# A nanobody against a DUF1871 protein from Pseudonocardia

The site on this DUF1871 domain-containing protein from Pseudonocardia posed a problem of fit. Its helices offered mostly small or aliphatic side chains, with acidic residues alongside, so a binder had to cover a greasy surface while accommodating the neighbouring charges. Every structure and binding effect described here was predicted by computation, and none was measured.

Target: MAEHRGGDTTSARATAIRALLNEWDFIGVVPHGVRDEYDCLILELGEHLDRGAGADEVQAYLSAELVTHFGLSGGRTPAGDEFVVGLLALGT

Starting nanobody: QVQLVESGGGVVQPGRSLRLSCAASGSVDSINATGWYRQAPGKQRELVASIIIKNGRTNYADSVKGRFTISRDNSKNTMYLQMNSLKPEDTAVYYCYALVLEFSDNNYYEIPRYWGQGTQVTVSS

Backbone model:
Amino acid sequence: MAEHRGGDTTSARATAIRALLNEWDFIGVVPHGVRDEYDCLILELGEHLDRGAGADEVQAYLSAELVTHFGLSGGRTPAGDEFVVGLLALGT
Amino acid sequence: QVQLVESGGGVVQPGRSLRLSCAASGSVDSINATGWYRQAPGKQRELVASIIIKNGRTNYADSVKGRFTISRDNSKNTMYLQMNSLKPEDTAVYYCYALVLEFSDNNYYEIPRYWGQGTQVTVSS
């Protein structure tokens, strides 16, 4: 039975990660009022910060998620690179 | 408000070096990350190098790893990009960049970004 994790997605850090994901908006849904499209990524990205992951590790995780979860190209984009910088700045 | 001023661009031959500078002023203590972007004509801007202020971690685009080095002089609020072994494909306008993370009154993160004016780097034989 999965343990309840409500606090992990409502914390100040989780809120910041959600804001960064919605700014990136690699699917393009935010202009249509959808702000939870990327919430599935929040916990794992938080775990990357907890482990002290560097930019290469986070980029590899995102590339894999873009391909396998979202059906997109896994290549780096300028907007994705900006997301990674913002994410890593939170972990400080 | 953060103001960023770049300098050090120019025209050089392939294989040579340049050093770019970015002086920050204003609310500089609020900066969470800083770095360099570049944009060649007809292309999207791309991240070249970045540094996280609190822990000093750096990140580089694959195309510049081993050739470019980002560094900071904390006492002068100045960031540098040392560009060695320059290639024609490094030709672009280079922009200094600062990221600030702020909470609003509505518990909403503001993610303002500040850009310098840009400095031209041209690498041609």
């Amino acid at each position: 039975m999965a343990e309840h994790r409500g606090g992990d997605t409502t914390s100040a850090r989780a809120t910041a990660i959600r804001a960064l994901l919605n700014e990136w908006d690699f699917i393009g849904v935010v202009p249509h009022g959808v702000r939870d499209e990327y919430d599935c990524l929040i916990l794992e990205l938080g775990e990357h910060l907890d482990r002290g992951a560097g930019a290469d590790e986070v980029q590899a995780y995102l590339s894999a998620e873009l391909v396998t979860h979202f059906g997109l190209s896994g290549g780096r984009t300028p907007a994705g690179d900006e997301f990674v910088v913002g994410l890593l700045a939170l972990g400080t | 408000q953060v103001q960023l001023v770049e300098s050090g661009g120019g025209v050089v031959q392939p294989g040579r070096s340049l050093r770019l500078s970015c002086a920050a002023s204003g609310s500089v203590d609020s900066i969470n990350a800083t770095g360099w972007y570049r944009q060649a004509p007809g292309k999207q801007r791309e991240l070249v190098a970045s540094i996280i202020i609190k822990n000093g971690r750096t990140n580089y685009a694959d195309s510049v790893k081993g050739r470019f080095t980002i560094s900071r002089d904390n006492s002068k609020n100045t960031m540098y990009l040392q560009m060695n072994s320059l290639k024609p494909e490094d030709t672009a306008v280079y922009y200094c960049y600062a990221l600030v993370l702020e909470f609003s009154d509505n518990n909403y993160y503001e993610i303002p970004r500040y850009w310098g004016q840009g400095t031209q780097v041209t690498v041609s034989s």

Residues are numbered sequentially along each chain, without an antibody numbering scheme. In the starting model, the nanobody's CDR3 lay across target Ala12, Ala16, Ala19, Leu20 and Leu90, and CDR2 covered target Val85, Leu88, Ala89 and the loop around Gly52. The framework formed salt bridges with target Asp56 and Glu82. All substitutions were in the nanobody, and each variant was built on and compared with the working design, the best one so far.

## The CDR2 flank and the CDR3 face

N59H with I111Q was predicted to be severely damaging. Binder Asn59 in CDR2 had rested on target Ala55, and Ile111 in CDR3 on target Ala19 and Leu20, but the variant could not be placed reliably. A polar amide probably suited that aliphatic patch poorly, although the histidine may have contributed.

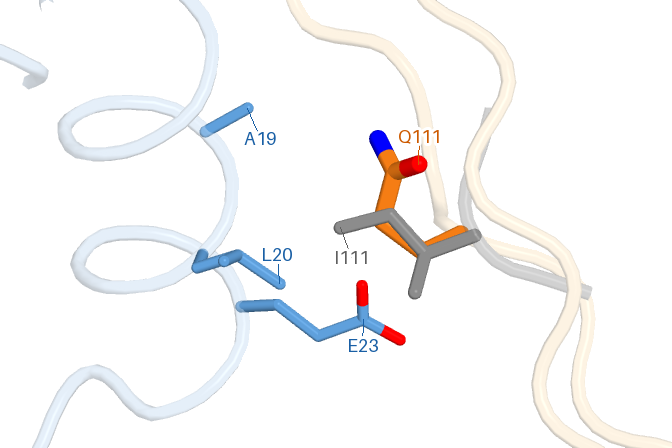
I111Q beside target Ala19, Leu20 and Glu23, with the old side chain gray, the new one orange and target residues blue. In every panel, a dashed line is a polar contact in that particular model; the text follows the consensus of the predictions, so the two can differ.

N32V with N59L was less likely to bind, by the model. Binder Asn32 in CDR1 had only grazed target Ala89, while Asn59 lay against target Ala55. Both amides became hydrocarbons, and no dependable pose emerged to show which change mattered.

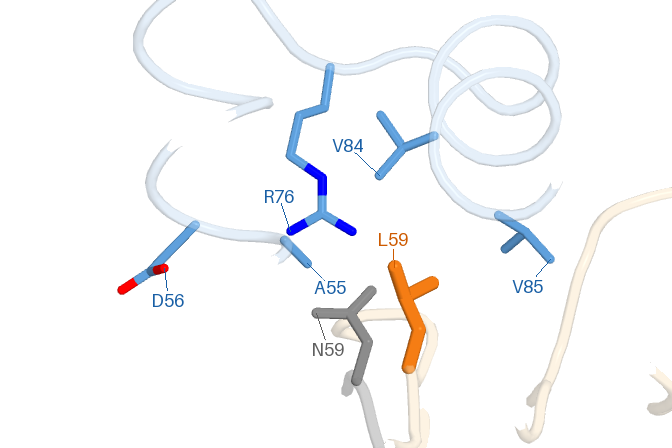
N59L with target Ala55, Asp56, Arg76, Val84 and Val85.

F103Q with R113H, both in CDR3, was expected to enhance affinity. The glutamine gave up the phenylalanine's packing on target Ala12. Arginine had formed salt bridges with target Glu23 and Glu82, whereas histidine hydrogen-bonded to Glu23 and packed against it. Binder Gln44 also reached target Pro78, and binder Leu99 met target Gly86. The shorter side chain may have let the surfaces settle together, but neither substitution was tested alone. The pair became part of the working design.

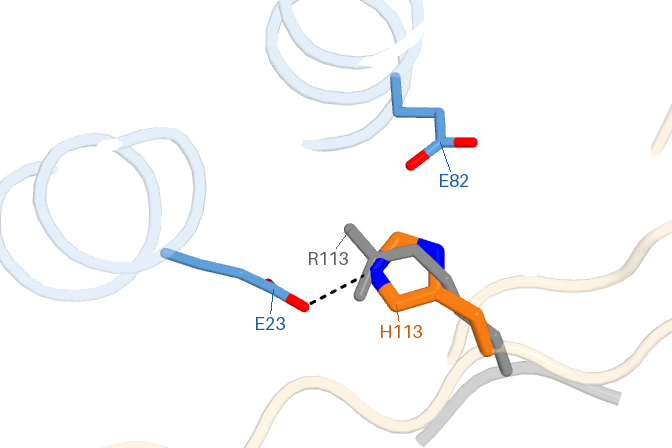
R113H with target Glu23 and Glu82.

Y108T with Y109E was expected to reduce affinity. Position 108 in CDR3 touched the target only lightly with either residue. Binder Tyr109, however, had packed on target Thr15 and Ala16, and the glutamate merely brushed target Arg35. Replacing that packing with a charge was the likelier cost.

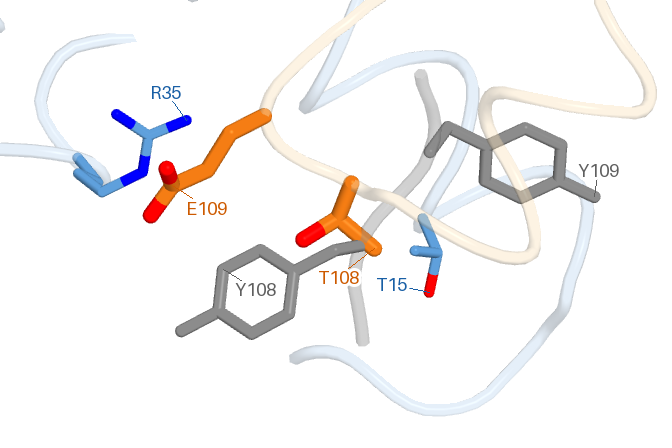
Y109E and Y108T near target Thr15 and Arg35, with the old binder laid onto the new pose.

## Around the target's C-terminal helix

K54H in CDR2 was predicted to be tolerated, with no real change. The lysine had by then only skimmed target Leu90, while the histidine hydrogen-bonded to the backbone of target Leu88 and packed on Ala89 and Gly91. These contacts brought no evident advantage, and the working design kept its lysine.

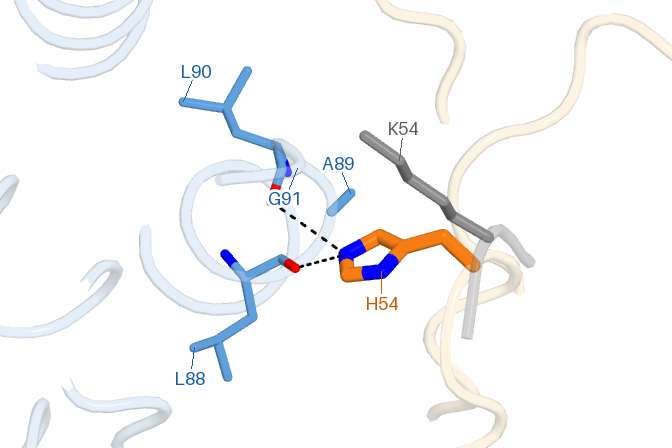
K54H with target Leu88, Ala89, Leu90 and Gly91.

L99G with L101Q was far less likely to bind, by the model, and gave no trustworthy pose. These CDR3 leucines had covered target Gly86 and the Ala89–Leu90 pair, respectively. Removing one side chain and making the other polar probably stripped away the hydrophobic centre of the interface.

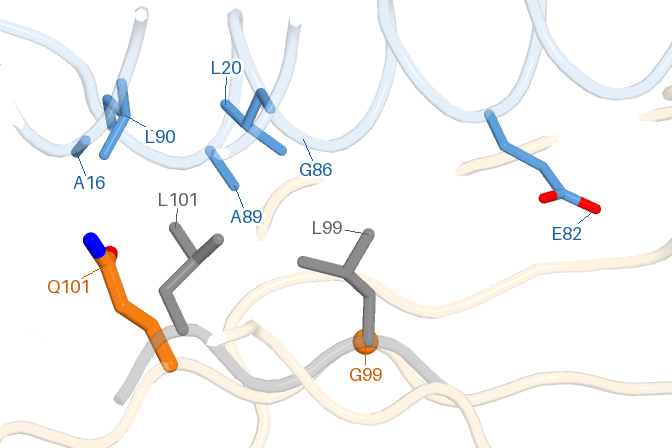
L101Q and L99G laid onto the earlier pose, with target Ala16, Leu20, Glu82, Gly86, Ala89 and Leu90.

S50N in CDR2 was expected to reduce affinity sharply. The serine had made only glancing contact with target Val85, and the asparagine variant had no settled placement. So slight a contact did not explain the loss.

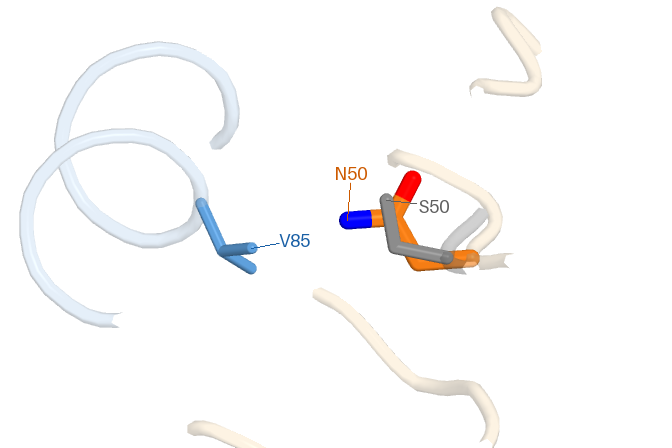
S50N beside target Val85.

For A33P in CDR1, the prediction was severe damage. The alanine had sat at the edge of contact with target Val85 and Ala89, and the model could not position the variant with confidence. Proline lacks a backbone NH and restricts the chain, so it may have distorted the loop.

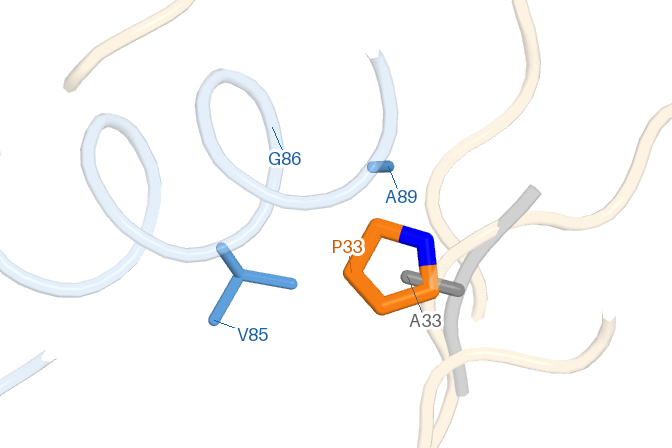
A33P laid onto the earlier pose, with target Val85, Gly86 and Ala89.

## The return of CDR3 and the neighbouring loops

P112N was predicted to be advantageous and was carried forward. Neither residue made a lasting contact with the target. Elsewhere, binder Leu99 gained packing on target Val85, while binder Leu101 lost target Ala89 and binder Tyr109 lost target Thr15. The effect was presumably indirect, with the freer backbone letting CDR3 sit differently.

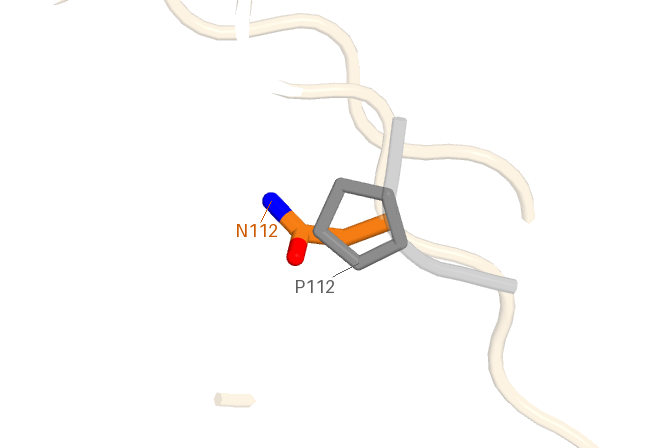
P112N, with no target residue close enough to be drawn.

I111V left the expected affinity essentially unchanged and was not kept. Valine covered target Ala19, Leu20 and Glu23 as isoleucine had, suggesting that the extra carbon was dispensable. Nearby gains and losses seemed to cancel: binder Leu101 reached target Leu20, for example, while binder His113 lost its hydrogen bond to target Glu23.

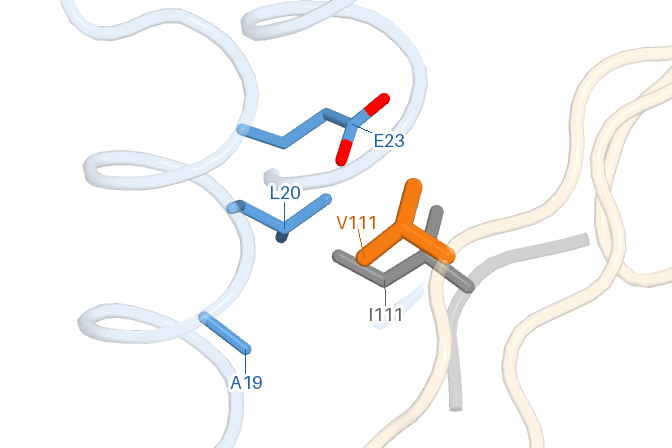
I111V with target Ala19, Leu20 and Glu23.

A33K with N59G made binding much less likely, by the model. The nanobody took up a different pose, in which the lysine hydrogen-bonded to the backbone of target Phe70 and the glycine no longer held target Ala55. A long, charged side chain may not have fitted where alanine had faced target Val85 and Ala89, though the glycine could share the responsibility.

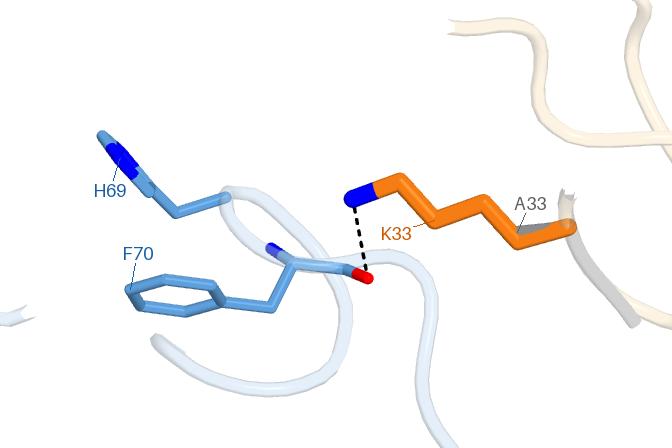
A33K near target His69 and Phe70, with the old binder laid onto the new pose.

S50N with K54H was expected to enhance affinity, and both entered the working design. Asparagine, like serine, only grazed target Val85. The lysine had been packing on target Thr92 and hydrogen-bonding to its backbone; histidine instead bonded to the backbone of target Leu88 and Gly91 and packed on Ala89 and Gly91. Binder Leu101 also regained target Ala89. The ring seemed well suited to the end of this helix, yet K54H alone had been predicted to be neutral and S50N alone severely damaging. The two may have cooperated, or the intervening P112N may have changed their setting.

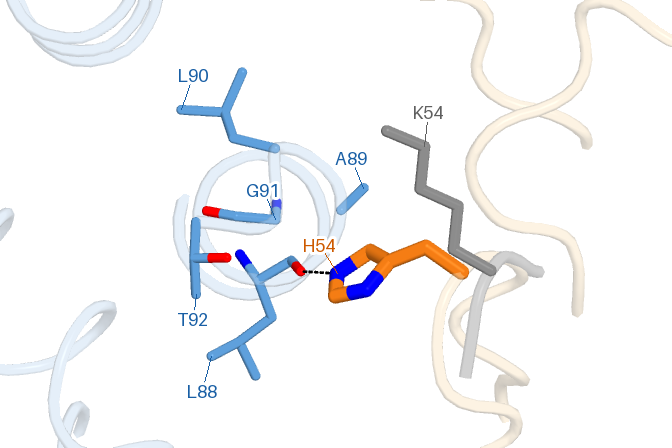
K54H with target Leu88, Ala89, Leu90, Gly91 and Thr92.

## CDR3 across the helices

L99P was predicted to be highly damaging, leaving no reliable pose. Binder Leu99 had packed on target Val85, and proline probably both removed that reach and disturbed the backbone near the base of the loop.

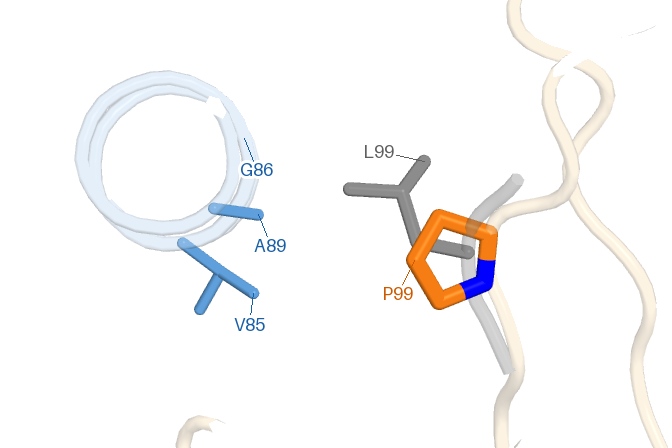
L99P laid onto the earlier pose, with target Val85, Gly86 and Ala89.

With Y97M, binding was about as likely as before, by the model. The tyrosine's faint contact with target Val85 disappeared, as did binder His113's contacts with target Glu23. Neither apparently mattered much here, and the tyrosine stayed.

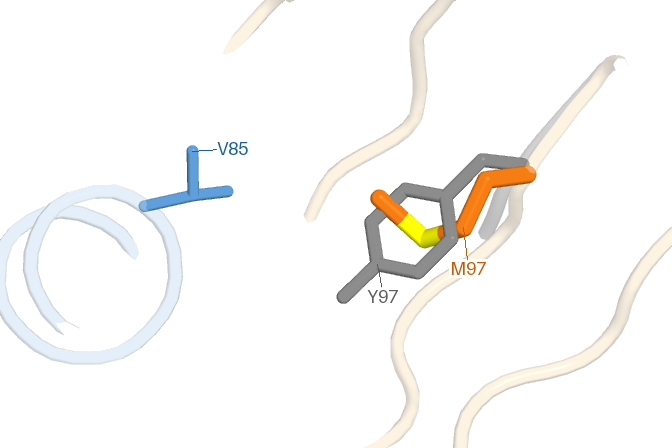
Y97M beside target Val85.

I111L was expected to reduce affinity greatly. Leucine still met target Leu20 and Glu23 but lost Ala19, and binder Leu99 came off target Val85. Since valine had been tolerated in the model, this position probably needed branching at the β-carbon, which isoleucine and valine share and leucine and glutamine lack.

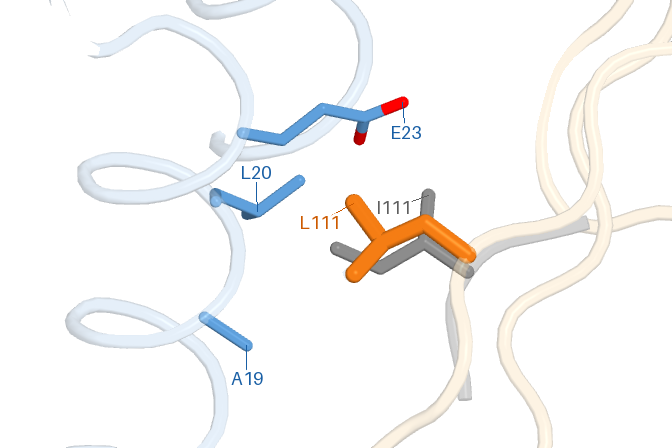
I111L with target Ala19, Leu20 and Glu23.

The combination of N59D and L101K was predicted to be very damaging, and no convincing complex formed. Aspartate put a negative charge where asparagine had rested on target Ala55, next to target Asp56. Lysine put a positive one where leucine had covered target Ala89 and Leu90. Either could have been costly.

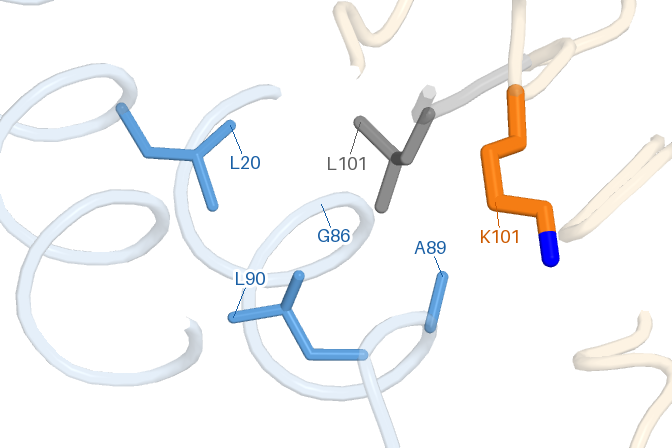
L101K laid onto the earlier pose, with target Leu20, Gly86, Ala89 and Leu90.

R57L with L101F was less likely to bind, by the model. Phenylalanine kept the leucine's contacts with target Ala89 and Leu90 and added Gly86. In CDR2, however, binder Arg57 had hydrogen-bonded to the backbone of target Gly52 and Ala53, which a leucine side chain cannot do. That loss was the more visible explanation, though the larger ring might also have fitted poorly.

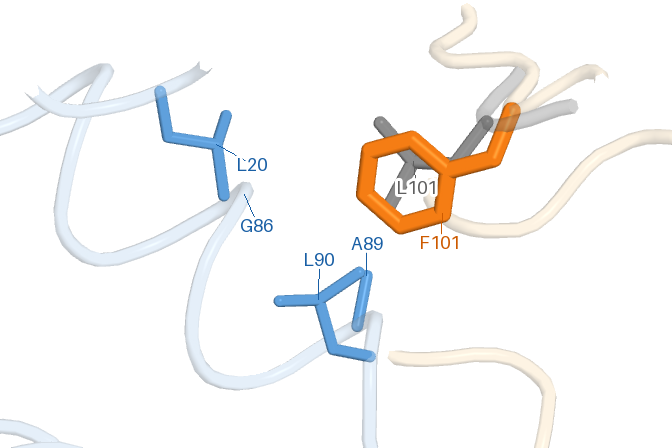
L101F with target Leu20, Gly86, Ala89 and Leu90.

A steep fall in affinity was expected for L101G with Y109H, which could not be docked convincingly. Binder Leu101 had covered target Ala89 and Leu90, and binder Tyr109 target Ala16 and Leu90. Glycine and a more polar ring probably left this hydrophobic stretch poorly covered.

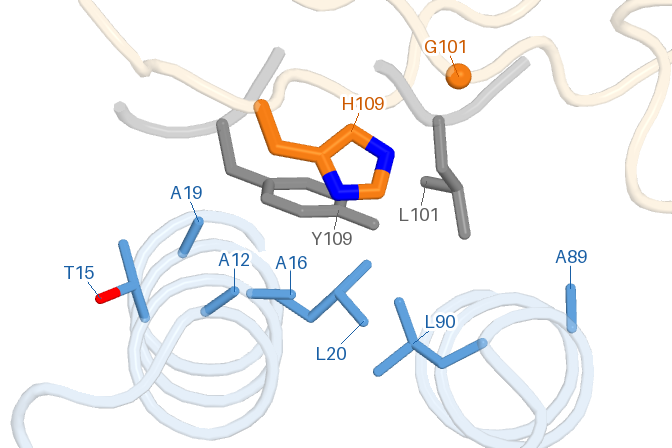
Y109H and L101G laid onto the earlier pose, with target Ala12, Thr15, Ala16, Ala19, Leu20, Ala89 and Leu90.

Y109L was predicted to be advantageous and was adopted. Where tyrosine had spanned target Ala16 and Leu90, leucine lay along a single helix, on Ala16, Ala19 and Leu20. Binder Gln103 also came to pack on target Ala12 and hydrogen-bond to its backbone. A compact aliphatic side chain seemed to match these alanines better than a ring or a charge.

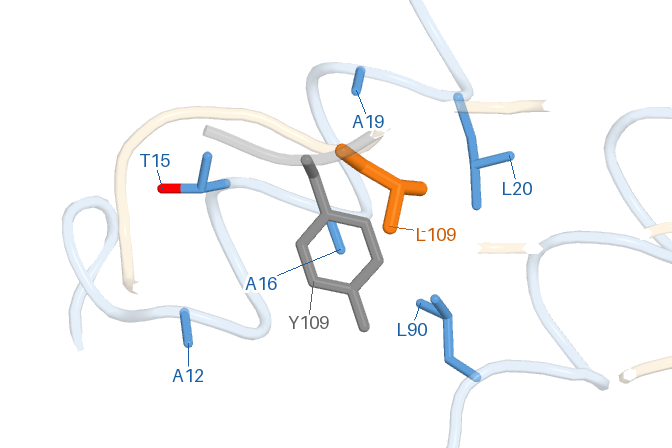
Y109L with target Ala12, Thr15, Ala16, Ala19, Leu20 and Leu90.

## What the target asked of a binder

The best design carried S50N, K54H, F103Q, Y109L, P112N and R113H. Its interface was modelled with confidence, and it was far more likely to bind than the starting nanobody, by the model.

Final nanobody: QVQLVESGGGVVQPGRSLRLSCAASGSVDSINATGWYRQAPGKQRELVANIIIHNGRTNYADSVKGRFTISRDNSKNTMYLQMNSLKPEDTAVYYCYALVLEQSDNNYLEINHYWGQGTQVTVSS

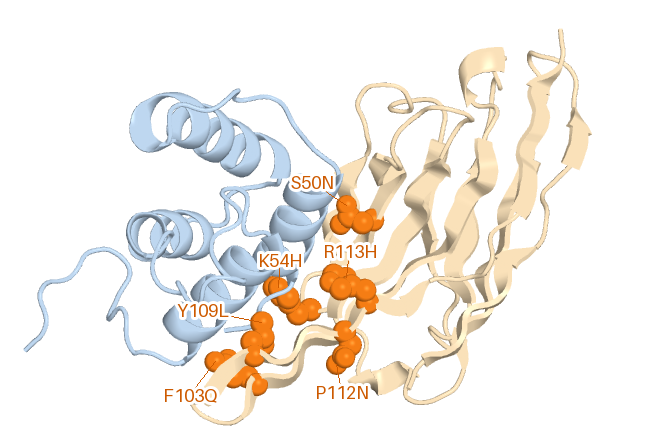
The whole final complex, with the target pale blue, the binder pale orange and side chains that differ from the start as orange spheres.

The predictions favored an aliphatic core: binder Leu99 on target Val85, Ile52 and Leu101 around target Ala89, and Leu109 with a β-branched residue at 111 on target Ala19 and Leu20. Around it, the favored design placed polar side chains. Binder His54, Arg57 and Gln103 bonded to the target backbone near Leu88, Gly52 and Ala12, respectively, while His113 met target Glu23 and Lys65 paired with target Asp56. Asparagine was preferred to proline at binder position 112, whereas Asn50 was favored only alongside His54 and Asn112.

The predictions argued against proline at binder positions 33 and 99 and leucine at 111. Variants with glycine, polar or charged residues in the core also fared badly, as did all those replacing binder Asn59, although these substitutions always came in pairs and their separate costs remained uncertain.